The target was a CYTH domain-containing protein from Thermosporothrix.

Target sequence: MIEVEYKGRLTPEMLNTVHYKLQTSSAPKTIQNTDIYYDTANWDLLRQAVFVRIRNQHVLEFKFNEHKDRSHIQSTEHTFFLADMNASWNNLFTSFLPDWQPASTIEEAIARNALSPLATIRNTRQIYTYQAMKISIDHVEELGDFLEIEIQCESTAELPLAHQRISSFLEDLPFQRLKVGYVELWLQKFNHKAYEVGHYQ

Starting nanobody binder, numbered sequentially along the chain: EVQLQASGGGLVQAGGSLRLSCAASRSISGLFEMGWYRQAPGKQRELVASIRFDGIKNYPDSVKGRFAISRDNAENTVYLQMNSLKPEDTAVYYCNTLTWDDREFWGQGTQVTVSS

In silico complex, binder last:
């Protein structure tokens, strides 16, 4: 599955237009996510463009970029559900942190390896499904309001149509596409030294 | 991708009980929320019961005290126990899930008919 995602800031005027476009959709689901990102004191994960978060004390996620070839970068995500009591996430930590000390729980692993919170992102998300698009209206504490639209594709052959469909939805909006996530925006605002060591291109 | 299979509907007399089942194609411990909705002819689909990953349950006042949602993680199944059924409970019942990547999936409906 290949994800096509557009993300941008949402002004009040854009919100009115988006609500009009969604007036025939099903009522949205509203969720609240608290994402705590973790790193070492030296930002060893951030220096490798690796982002590790725990969402709602339940889901551990690794996100990092991989090169498929010299001209193509692909974002990779690995998800672990902490309720499964499966510590296979140790292997992924070891891949990025050679001195990693394995543990049976994530709490023990954080303490044993001296991980600490890098950023905390609190997001209230309204989720719509509209014409095969997942459309999210986000209120992110300390950062403002955002619109995310995504389509999942089975192959690269579907990418042009996915881009066209999203562009059609955005046609009458002054939408400026963001190329960074909320954690990068948070670091830009609240931890400039950490922001400077990250890879944002 | 989550596939949901709802079953257990049927015809029942008022005051009777039914138990609906919703089997998921993957582990339900990896789902944010599972729930049941219903839709009567000419009405909007409405929530009947939901259960979150942390066990928090939600019911509208119209069914509170009569309906109970539960889950069996070993069987990847969510149940809706419906007691003290009324003719107003007649509807197509749908199970649904919300994943941790904020995707919603719906099962096919199962008809519940409550005769007076």
């Amino acid at each position: 599955m290949i994800e096509v995602e557009y993300k941008g800031r949402l002004t009040p005027e854009m919100l009115n237009t988006v609500h009009y476009k969604l007036q025939t959709s099903s009522a949205p689901k509203t969720i609240q996510n608290t994402d705590i990102y973790y790193d070492t004191a030296n930002w060893d994960l951030l220096r490798q463009a690796v982002f590790v978060r725990i969402r709602n004390q339940h889901v551990l996620e690794f996100k990092f970029n991989e090169h498929k070839d010299r001209s193509h970068i692909q974002s990779t995500e690995h998800t672990f559900f902490l309720a499964d009591m499966n510590a296979s996430w140790n292997n992924l930590f070891t891949s990025f942190l050679p001195d990693w000390q394995p543990a049976s729980t994530i709490e023990e692993a954080i303490a044993r390896n001296a991980l600490s919170p890098l950023a905390t992102i609190r997001n209230t998300r309204q989720i719509y499904t509209y014409q095969a698009m997942k459309i999210s209206i986000d209120h992110v504490e300390e950062l403002g309001d955002f619109l995310e639209i995504e389509i999942q594709c089975e192959s690269t052959a579907e990418l042009p149509l996915a881009h066209q469909r999203i562009s059609s939805f955005l046609e009458d909006l002054p939408f400026q596409r963001l190329k960074v996530g909320y954690v990068e925006l948070w670091l830009q605002k609240f931890n400039h030294k950490a922001y400077e060591v990250g890879h944002y291109q | 991708e989550v596939q949901l299979q709802a079953s257990g509907g049927g015809l029942v007399q008022a005051g009777g009980s039914l138990r609906l089942s919703c089997a998921a194609s993957r582990s339900i411990s990896g789902l944010f929320e599972m729930g049941w909705y219903r839709q009567a002819p000419g009405k909007q689909r409405e929530l009947v019961a939901s259960i979150r990953f942390d066990g928090i349950k939600n019911y509208p006042d119209s069914v509170k005290g009569r309906f109970a949602i539960s889950r069996d993680n070993a069987e990847n199944t969510v149940y809706l126990q419906m007691n003290s059924l009324k003719p107003e409970d007649t509807a197509v019942y749908y199970c649904n899930t919300l994943t941790w990547d904020d995707r919603e999936f719906w099962g096919q409906g199962t008809q519940v008919t409550v005769s007076s």

All structures and effects on binding described here were computed, not measured.

The F32->T, R103->Y variant was predicted to bind far less tightly than the starting design, which remained the current lead. In CDR1, F32 had packed on target I31, while R103 in CDR3 had formed a salt bridge with target E150. The substitutions removed a ring and a positive charge, but no reliable pose emerged to show which mattered.

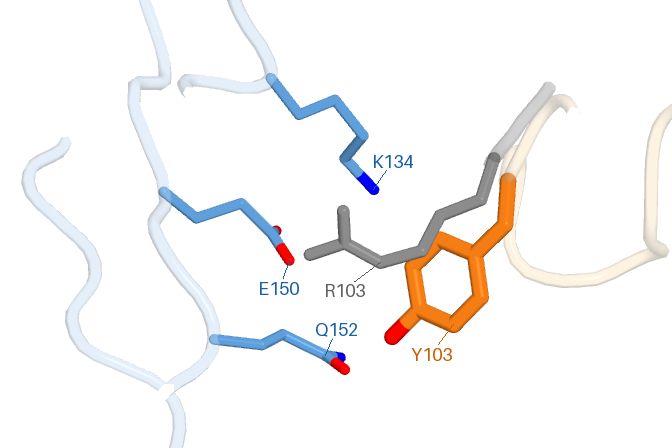
R103->Y overlaid on the earlier pose near target K134, E150 and Q152, with the old side chain gray, the new one orange and target residues blue. Here and below, any dashes link polar atoms that lie close in one sampled model; the description keeps to bonds found in a majority of the models.

Combining L98->H, D102->S and R103->Y in CDR3 made predicted binding worse. L98 had rested against target K29, and D102 had paired with target R125. Serine cannot form that salt bridge, although the uncertain pose left the cause open.

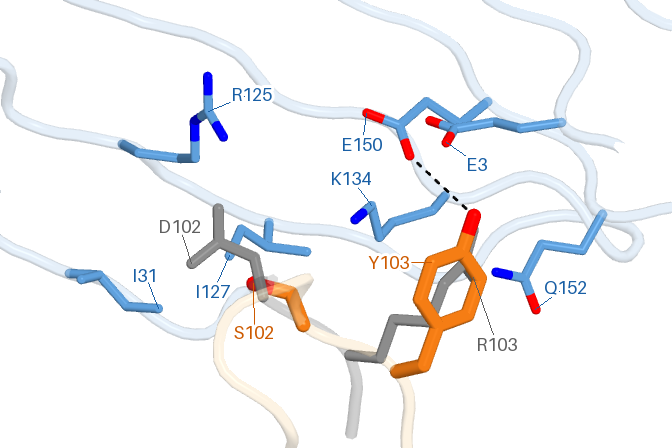
D102->S and R103->Y near target R125, K134 and E150.

With G30->L and F32->Y, the nanobody was a stronger predicted binder and became the current lead. Where glycine had only grazed target F81, L30 packed on F81 and D84. Y32 kept the contact with target I31 and added a hydrogen bond to the backbone of target Q32, whose residue also gained a bond from binder R52. Added nonpolar surface and the new hydroxyl plausibly outweighed lost hydrogen bonds at binder S29 and D101.

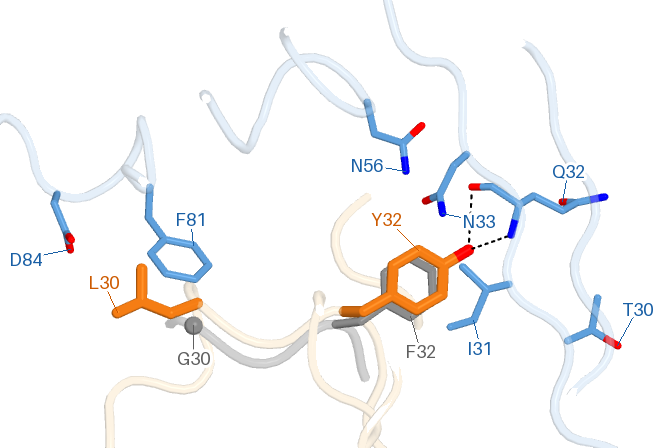
G30->L and F32->Y near target I31, Q32, F81 and D84.

The S29->I, L98->Y, D102->S variant was expected to bind far less tightly than the current lead. I29 packed on target A83, and Y98 lay against target K29 instead of I31. S102 gave up the salt bridge to target R125 and most of its packing, while binder Y37, R52 and N96 lost hydrogen bonds. These polar losses probably exceeded the gain at A83.

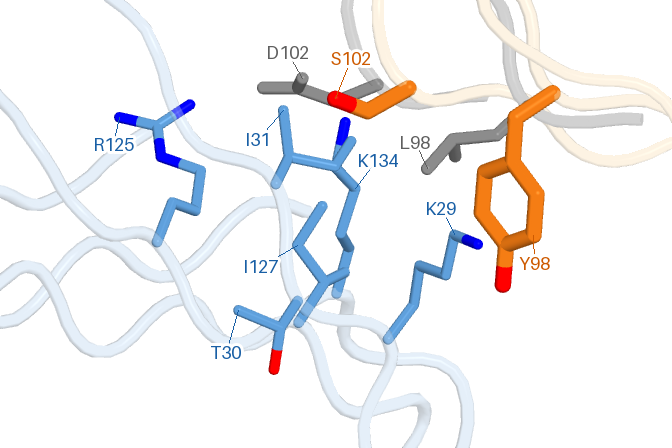
L98->Y and D102->S near target K29, I31 and R125.

Introducing L98->W and D102->H left predicted binding about the same, and neither was kept. W98 packed on target K29 and I127 rather than I31. H102 replaced the salt bridge with hydrogen bonds to target N33 and R125, perhaps helping to offset those lost by binder Y32, Y37 and R52.

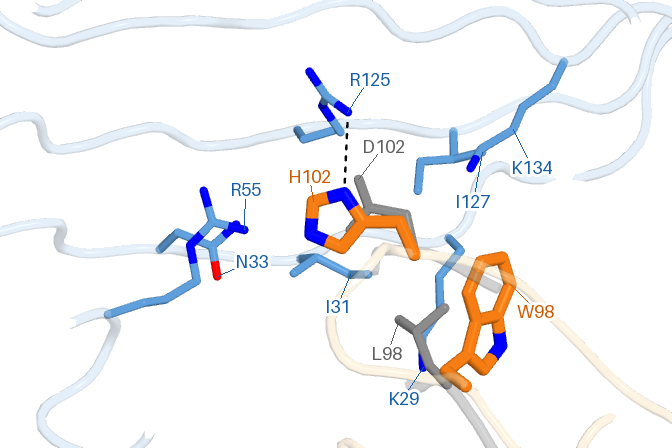
L98->W and D102->H near target K29, N33, R125 and I127.

Carrying S29->Y, L30->R and F53->V, the next variant was about as effective a binder as the current lead in the model, and was set aside. Y29 hydrogen-bonded to target H58 and D84, and R30 paired with D84 while still packing on F81. In CDR2, the smaller V53 retained target H58 but lost N56. Gains and losses may have cancelled.

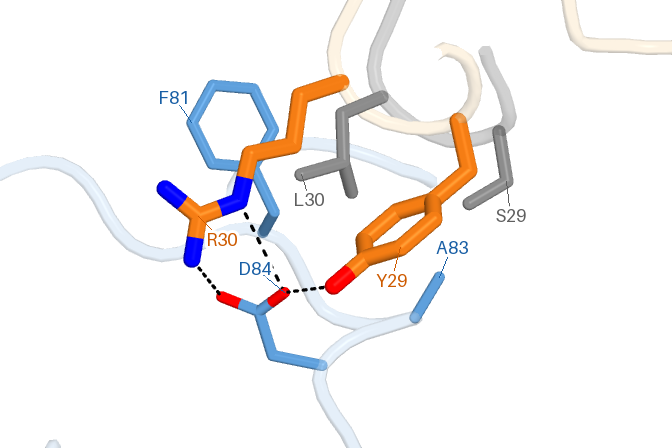
S29->Y and L30->R near target F81, A83 and D84.

The F53->R, D102->E variant was predicted to bind less tightly than the current lead. The longer E102 formed salt bridges with target R55 and K134 as well as R125. However, R53 made no stable contact where phenylalanine had packed on target N56 and H58, and binder Y32 and R52 lost their bonds to target Q32. The extra charge pairing apparently did not compensate.

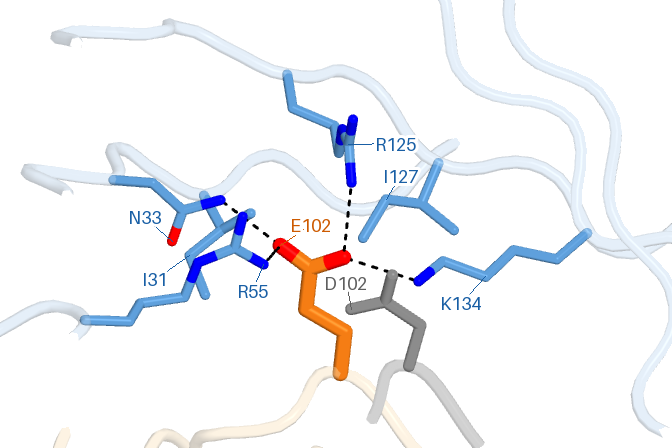
D102->E near target R55, R125 and K134.

Together, F53->H, D101->P and D102->G made computed binding far worse, with no dependable pose. D101 had contributed little contact, but glycine removed the side chain that paired with target R125. Adjacent proline and glycine could also have reshaped CDR3.

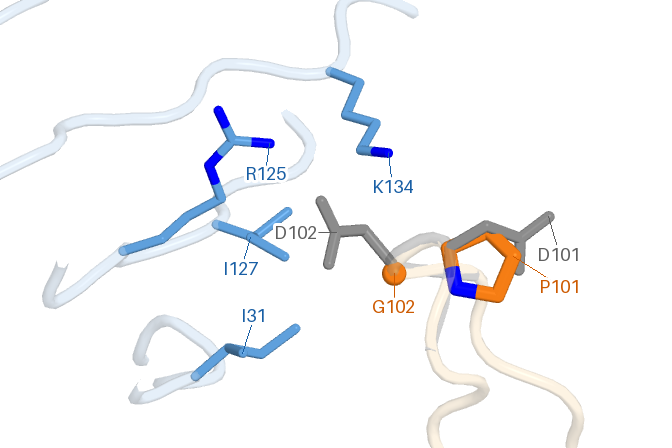
D101->P and D102->G overlaid on the earlier pose near target R125, I127 and K134.

With L30->S, Y32->V and L98->E, the nanobody was a far weaker predicted binder. L30 had covered target F81, and both Y32 and L98 had packed on target I31. The model could not place the variant reliably, but smaller or charged side chains probably suited these nonpolar surfaces poorly.

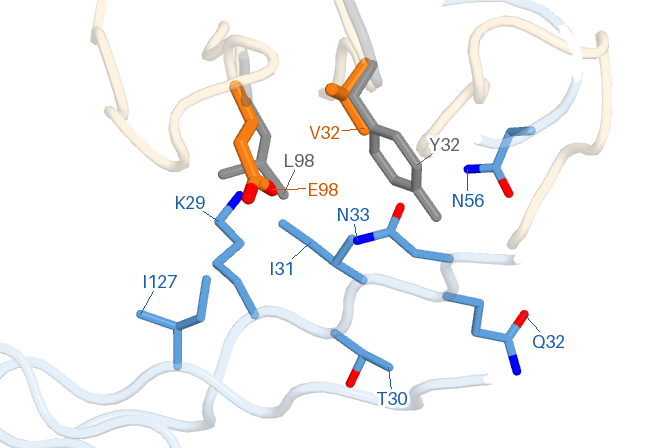
Y32->V and L98->E overlaid on the earlier pose near target K29, I31 and Q32.

The W100->R, D102->Y variant was expected to bind far less tightly, and its pose was also uncertain. In CDR3, W100 had packed against target R55, N56, H58, V59 and F81. Arginine would exchange that broad ring for a positive charge near R55, while Y102 could not form the salt bridge to target R125.

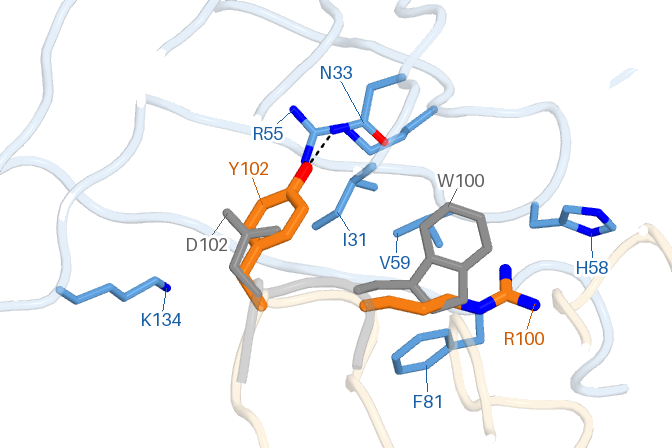
W100->R and D102->Y near target R55, H58, V59, F81 and K134.

Substituting S29->Y, F53->W and D101->K improved predicted binding, giving a new current lead. Serine had only brushed target A83, whereas Y29 packed on it and hydrogen-bonded to target H58 and D84. W53 preserved the packing on target N56 and H58. K101 reversed the charge of a nearly idle residue, forming salt bridges with target E61 and E77 and a hydrogen bond to T79. The individual contributions were not separated.

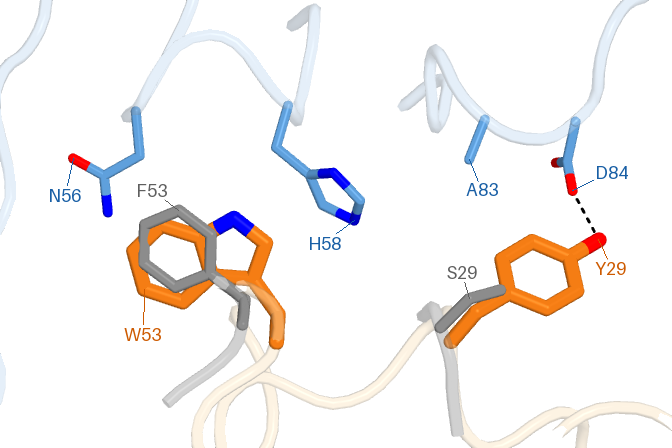
S29->Y and F53->W near target N56, H58, A83 and D84.

Relative to this lead, R52->L with K101->L gave a far weaker predicted binder that could not be positioned with confidence. R52 in CDR2 had by then only lightly contacted target Q32. Leucine at 101 could offer nothing polar to target E61, E77 or T79, although either substitution might have been responsible.

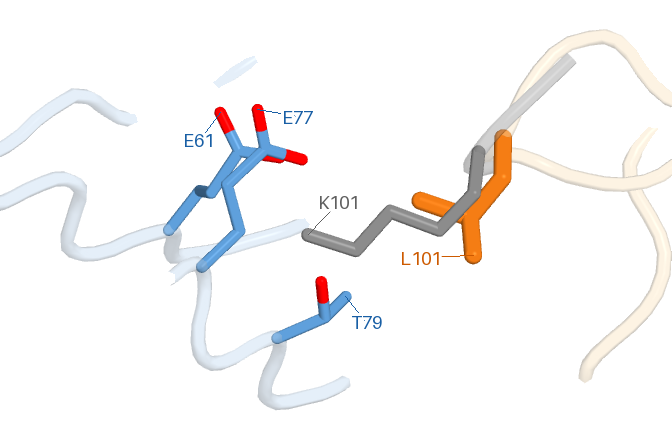
K101->L near target E61, E77 and T79.

The L30->V, N96->G, R103->I variant was predicted to bind less tightly than the current lead. V30 still packed on target F81, and I103 gave up only marginal contacts. G96 removed a CDR3 hydrogen bond to target K29, and framework residue Y37 lost its bond to the same lysine, suggesting that this polar cluster mattered.

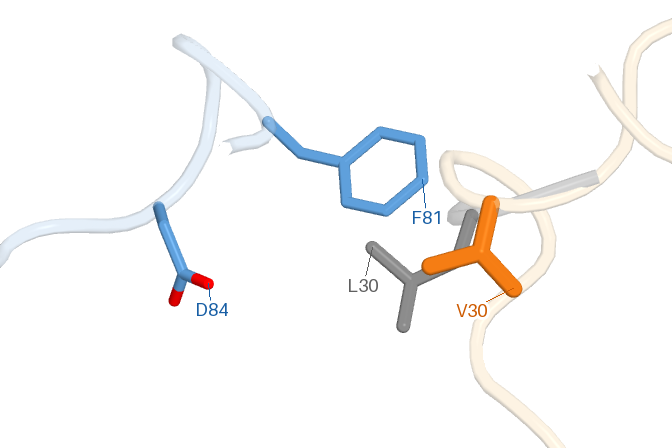
L30->V near target F81 and D84.

Pairing L30->W with W100->N made modelled binding worse. W30 stayed on target F81, but binder Y29 lost its hydrogen bond to target D84. N100 made a backbone hydrogen bond to target R55 and packed only on V59, so the loss of the tryptophan's broad contact was a likely cause.

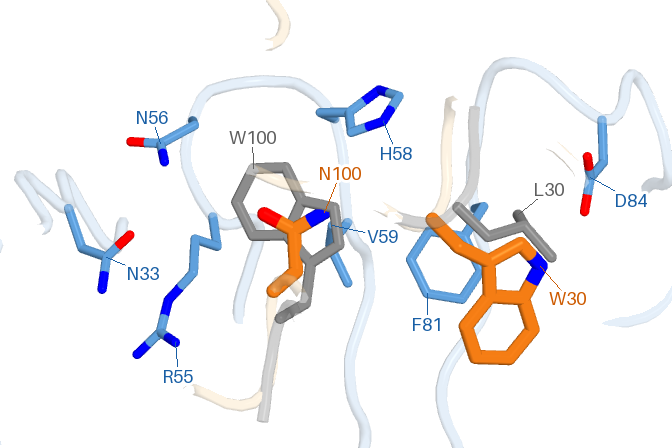
L30->W and W100->N near target R55, H58, V59 and F81.

With L31->F and D102->E, the nanobody was a stronger predicted binder and became the current lead. Neither residue at CDR1 position 31 held a steady target contact, so any effect there was presumably indirect. E102 kept the salt bridge to target R125 and added one to K134, and binder W100 gained a hydrogen bond to target H58. Binder K101 lost its salt bridges, and W53 its packing on H58. Glutamate's longer reach may have helped, and its earlier setback may have reflected the accompanying F53->R.

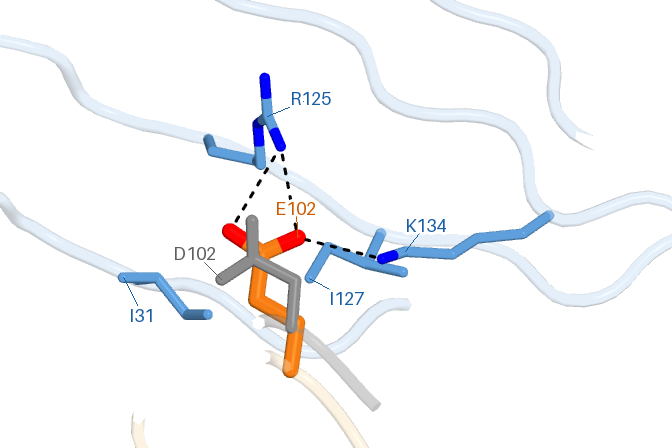
D102->E near target I31, R125, I127 and K134.

The Y32->L, N96->I variant was expected to bind far less tightly than the current lead. L32 still packed on target I31, but both it and binder R52 lacked the hydrogen bonds to target Q32. I96 scarcely reached target K29, to which asparagine had hydrogen-bonded. Nonpolar replacements apparently served this polar stretch of strand poorly.

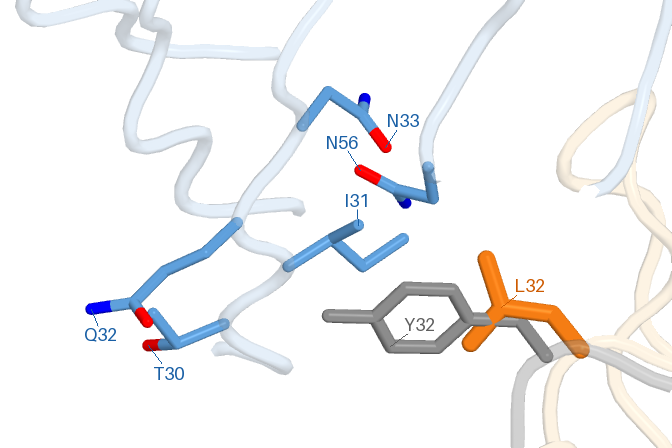
Y32->L near target I31 and Q32.

The best design carried S29->Y, G30->L, L31->F, F32->Y, F53->W, D101->K and D102->E. It had a confidently modelled interface and was predicted to bind far better than the starting design.

Final sequence: EVQLQASGGGLVQAGGSLRLSCAASRSIYLFYEMGWYRQAPGKQRELVASIRWDGIKNYPDSVKGRFAISRDNAENTVYLQMNSLKPEDTAVYYCNTLTWKEREFWGQGTQVTVSS

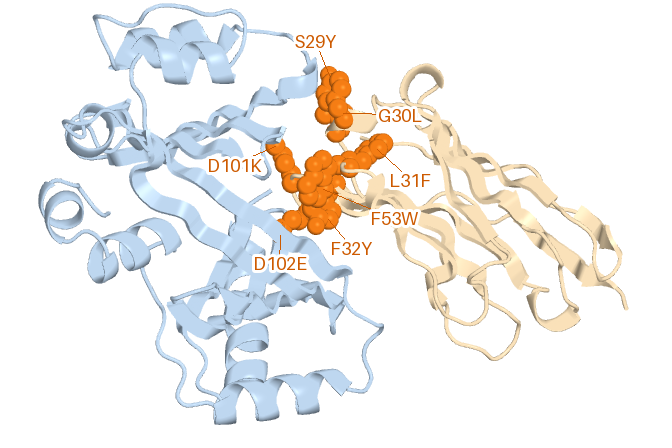
The final complex, with the target pale blue, the binder pale orange and side chains differing from the start as orange spheres.

For this target, the predictions favor tryptophan at binder position 100 against target R55, N56, H58, V59 and F81, supported by tyrosine at 29, a side chain such as leucine at 30 and a large aromatic at 53. Along target K29 to Q32, they favor packing from binder Y32 and L98 combined with polar contacts from Y32, Y37, R52, N96 and E104. Position 102 suits glutamate facing target R125 and K134, though histidine was tolerated in place of aspartate in one combination. Lysine suits position 101, although its salt bridges did not persist.

The predictions disfavor replacing W100, losing the ring at 32, removing the hydrogen bond at 96, and placing serine, glycine or tyrosine at 102. Because every variant combined substitutions, these preferences remain inferences about individual positions.